# Mutations in a minibinder designed against ribonuclease E

The starting design was a 63-residue minibinder that laid two helices across the strands and adjoining loops of ribonuclease E from Cyanophyceae.

Target sequence: MDLPSGGYIIIEPTEALTVIDVNSGSFTRSATSRETVLWTNSEAATEIARQLRLRNIGGVIIVDFIDMDSRRDQLKLLEHFNKALKVDKARPQIAQLSELGLVELTRKRQGKTFMSCLGNPVPSAVV

Starting binder sequence: SREAARRERAQLTVWYGLIMEFYHRRLAAARSGDRADEIRRKMARKQRGFPIQLRLIDERGAQ

Predicted structure:
Amino acid sequence: MDLPSGGYIIIEPTEALTVIDVNSGSFTRSATSRETVLWTNSEAATEIARQLRLRNIGGVIIVDFIDMDSRRDQLKLLEHFNKALKVDKARPQIAQLSELGLVELTRKRQGKTFMSCLGNPVPSAVV
Amino acid sequence: SREAARRERAQLTVWYGLIMEFYHRRLAAARSGDRADEIRRKMARKQRGFPIQLRLIDERGAQ
């Protein structure tokens, strides 16, 4: 799914976790500025937080942002991601950036039992 | 504890395998050199970090 800056994200459920991959897109064929990478990653963080709620994605979630060399920028990104996640009633919890370069978080599944019973609205997207 | 570290290592190893399998599929589907290079950089980061993270887990378990 596309981001306003021309990047995109891929959300891939697996048996044990969900992988979310953040990509630069075609605008990065030349050297990408530090500010452009931080901006794209920040847009991705906002959209990821939104998609976790919309798709009711729970369990372990691994976000692989575009690689960033600046620790200051990494901390700015994590602060932004935390802010975007704060409105989520499923209380997602971010672990620190791992040595694998991943942002790991957990999210409780938010049951919509009443809605799930009425319309069967996208059960396979949650499984 | 040693038992907690063993469980943590096993879990990380399973996650690493799933993540690398995902990136291998993305690499096989890549249509451009720039996209393939971006995927390879992400995979290389995981490959370098995995043994380091395992070592950190072992060090915590030895405490």

On the binder's first helix, Trp15, Ile19 and Phe22 covered a hydrophobic surface formed by target Ile10, Leu17, Val19, Val60 and Ile62. Basic side chains from both helices met target Glu12, Asp21 and Asp64, and the second helix continued past target Glu99 and Leu100. All structures were predicted, and every binding outcome was computed from them rather than measured.

## 1. R35E

Arg35, on the binder's second helix, hydrogen-bonded to target Tyr8. The predicted effect of R35E on affinity was detrimental. Glutamate only grazed Tyr8, and binder Lys42 lost contacts with target Asp64, losses that apparently outweighed new contacts elsewhere.

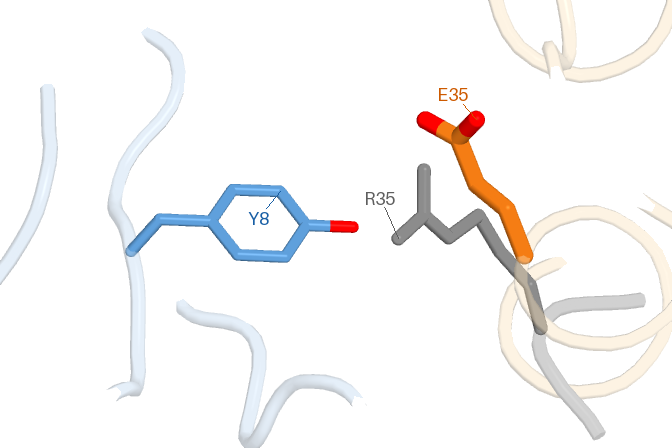
R35E beside target Tyr8, with the old side chain gray, the new one orange and the target's residues blue. Here and below, any dashes link polar atoms that lie close in one sampled model; the text follows the consensus of the predictions, so the two can differ.

## 2. I19V and F50Y

Binder Ile19 rested against target Ile62, and binder Phe50 brushed target Leu100. Given I19V and F50Y, predicted binding dropped sharply. The mutant could not be placed reliably. Valine may have covered the hydrophobic surface less fully, but neither mutation was tested alone.

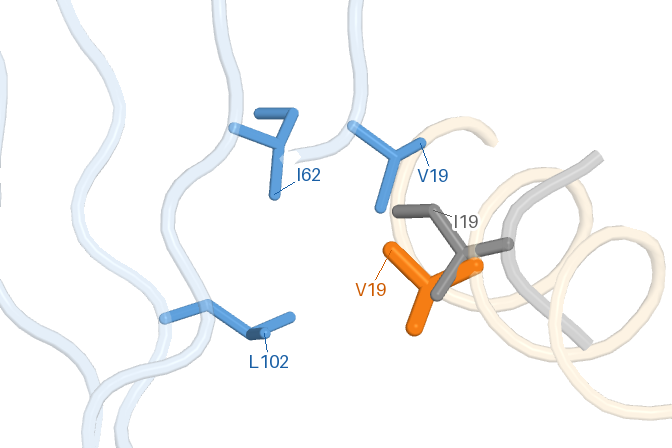
I19V with target Val19, Ile62 and Leu102.

## 3. R25D and R45Y

Binder Arg25 formed a salt bridge with target Glu12, while binder Arg45 lay against target Leu100 and Gly101. With R25D and R45Y, the binder was expected to bind far less avidly. No dependable binding mode emerged. Removing two positive charges and adding a negative one plausibly suited this acidic surface poorly.

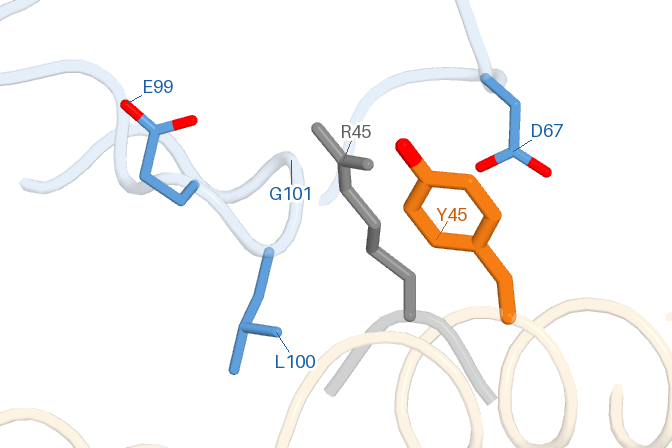
R45Y with target Asp67, Glu99, Leu100 and Gly101.

## 4. R26L

Arg26, on the binder's first helix, hydrogen-bonded to target Tyr8 and Asn23, paired with target Asp21 and touched target Ile10. Given R26L, the binder was predicted to bind better, and this mutant became the running best. Leucine kept only the Ile10 contact, while binder Arg35 took over the bonds to Asp21 and Asn23. A nonpolar neighbour probably suited Ile10, with the polar partners still satisfied.

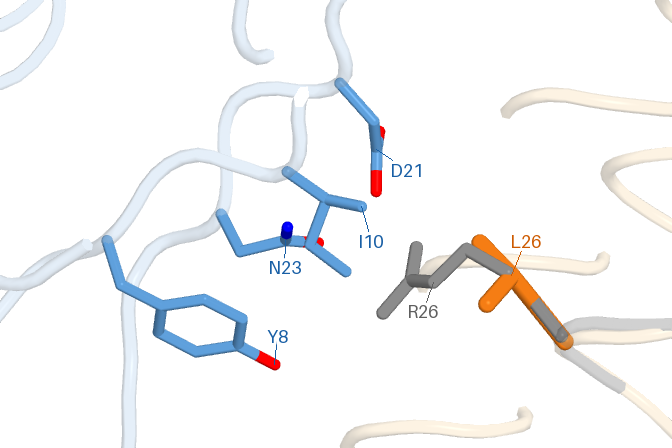
R26L with target Tyr8, Ile10, Asp21 and Asn23.

## 5. R45Q and K46E

In the running best, Arg45 and Lys46 formed salt bridges with target Asp67 and Asp64, respectively, and both touched target Leu100. The computed effect of R45Q and K46E on affinity was strongly detrimental. The binder's position became uncertain. Repulsion between the new glutamate and Asp64 may have contributed, although the mutations' effects could not be separated.

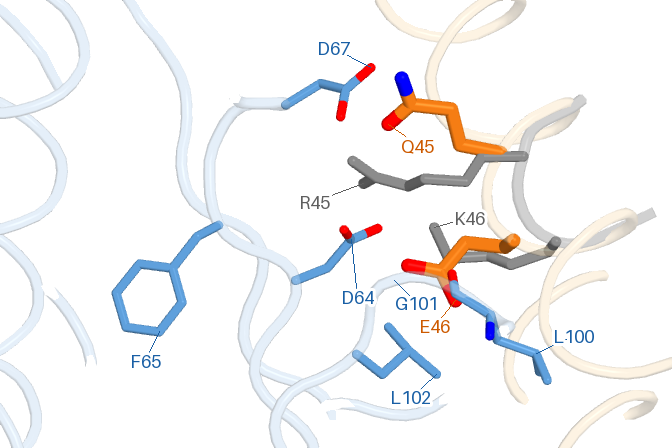
R45Q and K46E, laid onto the earlier design's pose, with target Asp64, Asp67, Leu100 and Leu102.

## 6. R35E

Alongside Leu26, binder Arg35 engaged target Tyr8, Asn23 and Asp21. Given R35E in this background, modelled binding fell steeply. No reliable complex was obtained. Arginine had inherited the polar partners of binder Arg26, so reversing its charge near Asp21 was probably especially costly here.

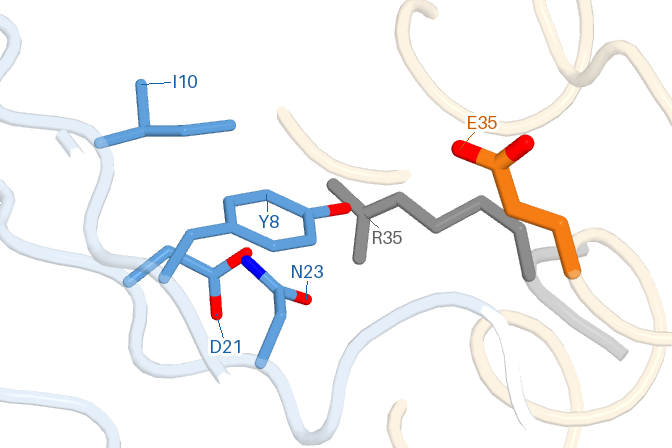
R35E with target Tyr8, Ile10, Asp21 and Asn23.

## 7. I19L and R45I

Binder Ile19 now lightly contacted target Val19, Ile62 and Leu102, and binder Arg45 paired with target Asp67. With I19L and R45I, the binder was predicted to bind much less avidly. Its placement was unresolved, perhaps because of the lost salt bridge, the altered shape at position 19, or both.

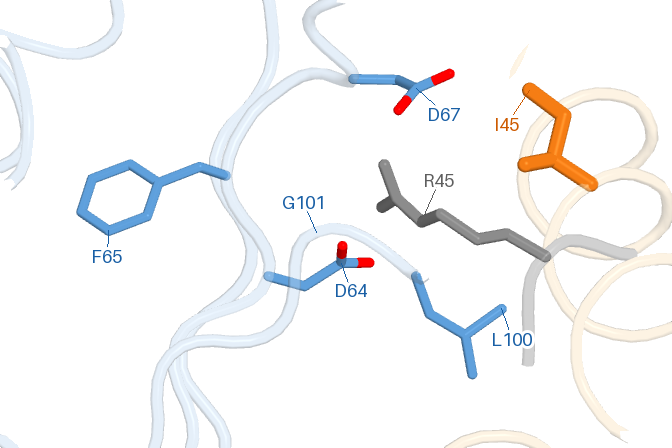
R45I with target Asp64, Asp67 and Leu100.

## 8. F22Y

Binder Phe22 sat against target Ile10, Glu12, Val19 and Asp21. Given F22Y, the binder was expected to bind far worse. The mutant had no convincing docked arrangement. Tyrosine adds only a hydroxyl, which suggested that the site lacked room for it or could not repay the cost of stripping away its water.

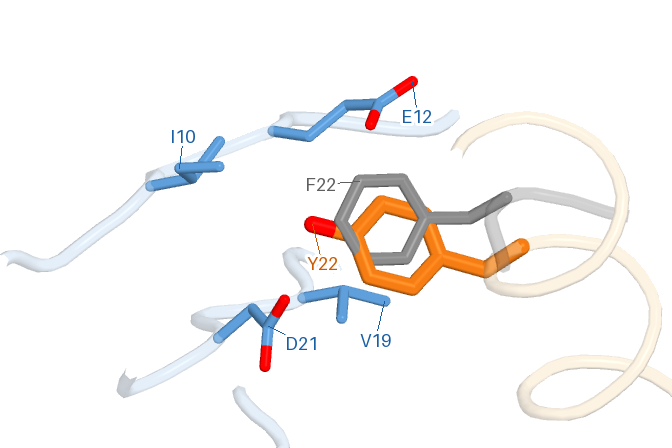
F22Y with target Ile10, Glu12, Val19 and Asp21.

## 9. K46I

Binder Lys46 formed a salt bridge with target Asp64 and lay along target Leu100 and Leu102. The predicted effect of K46I on affinity was beneficial, and it joined R26L in the running best. Isoleucine retained the Leu102 contact, while binder Leu12 and Trp15 reached target Leu97 and binder Leu18 reached target Ala16. A branched hydrophobic residue may have seated the helices better, making this salt bridge dispensable.

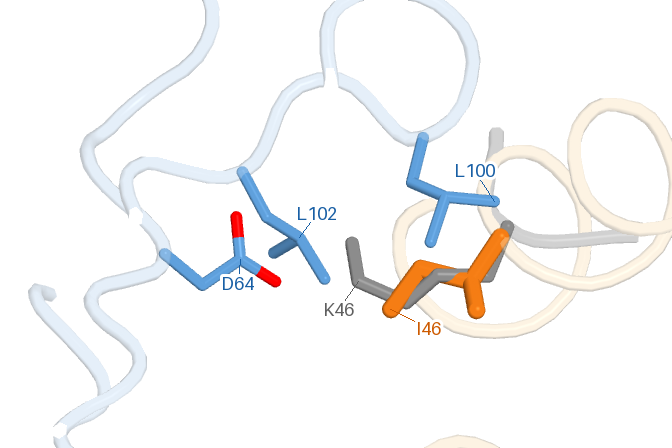
K46I with target Asp64, Leu100 and Leu102.

## 10. K42M

Binder Lys42 paired with target Asp21 and hydrogen-bonded to the backbone of target Val22 and Asp64. Given K42M, computed binding dropped greatly. No trustworthy interface remained to inspect. Methionine resembles lysine in shape but lacks its ammonium group, which probably anchored this polar site.

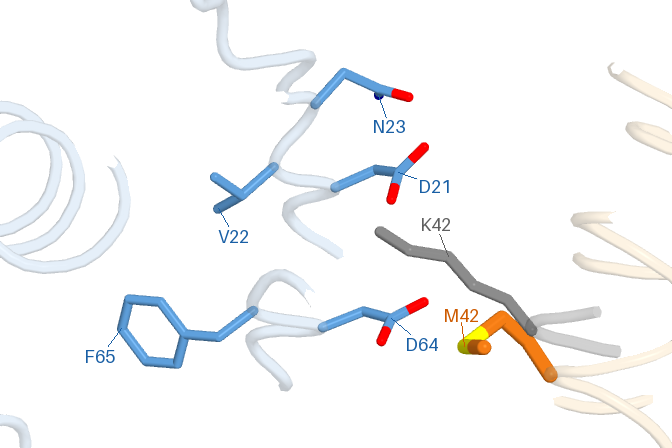
K42M with target Asp21, Val22 and Asp64.

## 11. D34N and G49T

On the binder's second helix, Asp34 skimmed target Arg29, and Gly49 lay just within reach of target Glu99 and Leu100. With D34N and G49T, the binder was expected to bind far less avidly. Asparagine grazed target Thr28 and threonine pressed against Leu100, while the first helix lost contacts with target Leu97 and Ile62. Added bulk at position 49 may have shifted the binder, though it was not tested alone.

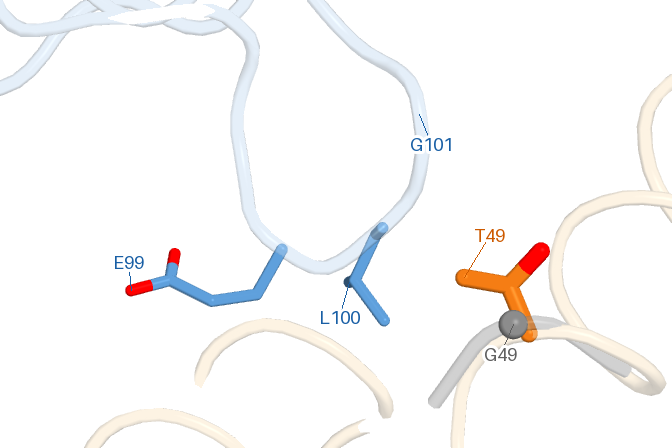
G49T with target Glu99, Leu100 and Gly101.

## 12. E21R and R35E

Binder Glu21 had no consistent target partner, and binder Arg35 by now engaged only target Tyr8. Given E21R and R35E, the binder was predicted to bind better, and both mutations were carried forward. Binder Arg21 formed a salt bridge with target Glu15, binder Glu35 hydrogen-bonded to Tyr8, and binder Leu18 gained contact with target Thr14. The new charge pair may have helped, and glutamate was perhaps tolerable because position 35 no longer paired with target Asp21. Neither mutation could be credited alone.

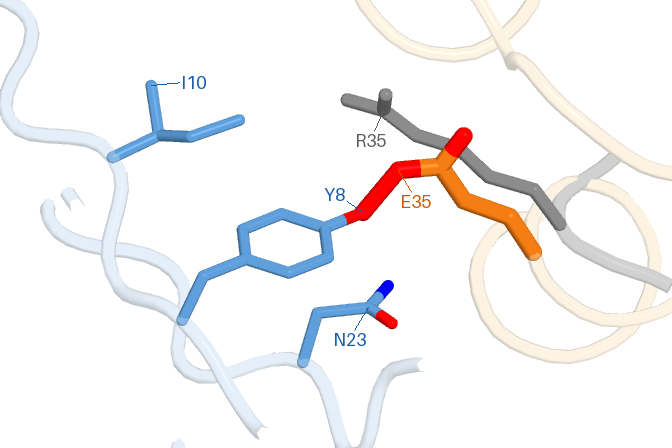
R35E with target Tyr8, Ile10 and Asn23.

## 13. Q53I

Binder Gln53 hydrogen-bonded to the backbone of target Glu99 and touched target Leu100. No appreciable effect on affinity was expected from Q53I, and the running best stood. Isoleucine still touched Glu99, although binder Ile52 no longer did. The lost hydrogen bond apparently contributed little.

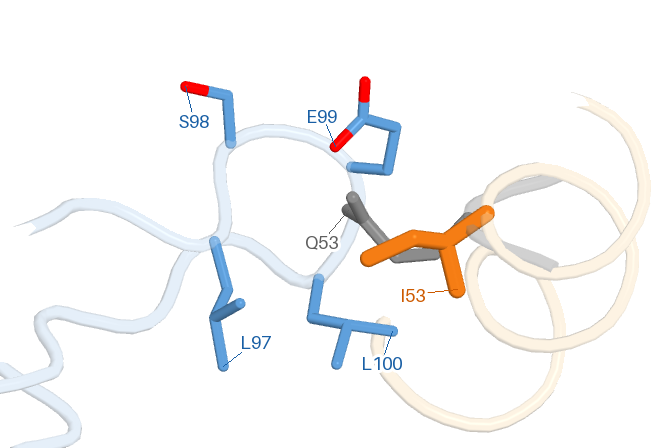
Q53I with target Leu97, Ser98, Glu99 and Leu100.

## 14. D34Q

Asp34 made no lasting target contact in the running best. Given D34Q, predicted binding stayed about level, and the mutation was not retained. Glutamine hydrogen-bonded to the backbone of target Gly25, a peripheral bond that may simply have replaced one with water.

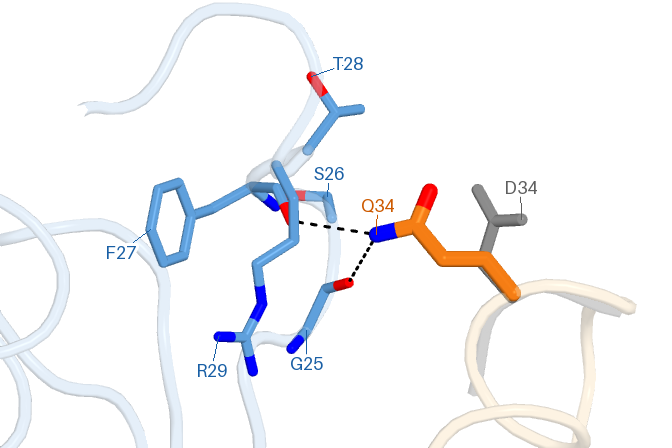
D34Q beside the target segment from Gly25 to Arg29.

## 15. Y23W and R45V

Binder Tyr23 hydrogen-bonded to target Asp21 and Asp64, while binder Arg45 now bridged target Asp64 and Asp67. With Y23W and R45V, the binder was modelled as binding much less avidly. Its orientation was uncertain. Tryptophan lacks the hydroxyl and valine the charge, so either could have disrupted the network around these aspartates.

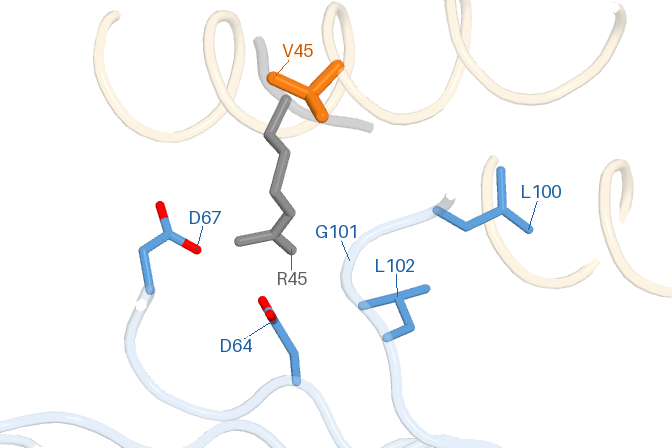
R45V with target Asp64, Asp67 and Leu100.

## 16. I39E

Binder Ile39 made only glancing contact with target Asn23. Given I39E, the binder was predicted to bind far worse. No credible placement emerged, and so faint a contact did not explain the loss. Glutamate might have repelled target Asp21 or disturbed packing between the binder's helices.

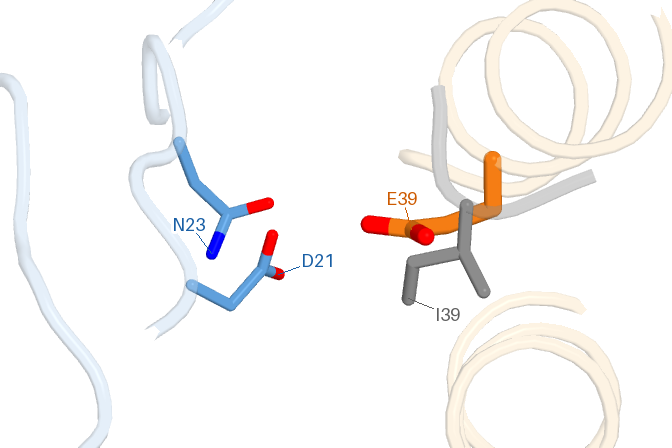
I39E with target Asp21 and Asn23.

## 17. R31Y and G49E

Arg31, in the binder's loop, had no regular target partner, and binder Gly49 brushed target Glu99 and Leu100. The computed effect of R31Y and G49E on affinity was severely detrimental. Tyrosine remained unengaged and glutamate met Leu100, while contacts elsewhere with target Ile62 and Glu99 disappeared. As with G49T, crowding was plausible, here perhaps with repulsion from Glu99, but the mutation was not isolated.

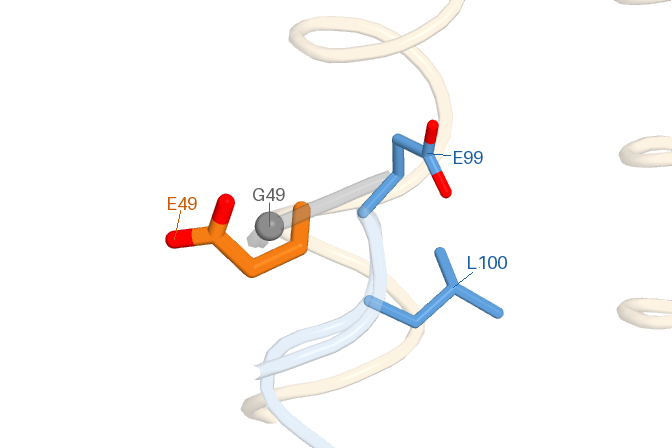
G49E with target Glu99 and Leu100.

## The final design and the target's preferences

The best design was mutant 12, which carried E21R, R26L, R35E and K46I. It had a confidently modelled interface and was predicted to bind far better than the starting design.

Final binder sequence: SREAARRERAQLTVWYGLIMRFYHRLLAAARSGDEADEIRRKMARIQRGFPIQLRLIDERGAQ

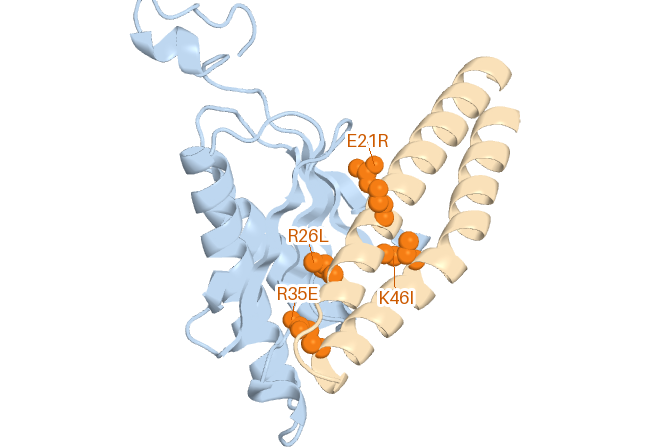
The final complex, with the target pale blue, the binder pale orange and side chains that differ from the start as orange spheres.

The predictions favored a binder that covered the target's hydrophobic strands with Trp15, Ile19 and Phe22 and met its acidic residues with complementary polar groups. Binder Lys42 and Tyr23 served target Asp21 and Asp64, binder Arg45 reached target Asp64 and Asp67, and binder Arg21 and Arg25 paired with target Glu15 and Glu12. Among these, single mutations supported only phenylalanine at 22 and lysine at 42; the rest relied on contacts or paired mutations.

At binder positions 26 and 46, beside target Ile10 and Leu102, the predictions preferred aliphatic side chains to the original basic ones. Positions 34 and 53 tolerated the single changes tried, and the acceptable charge at 35 depended on the surrounding sequence. The predictions argued against a hydroxyl at 22, an acid at 39 and loss of the charge at 42, and more tentatively against replacing Ile19, Arg45 or Gly49.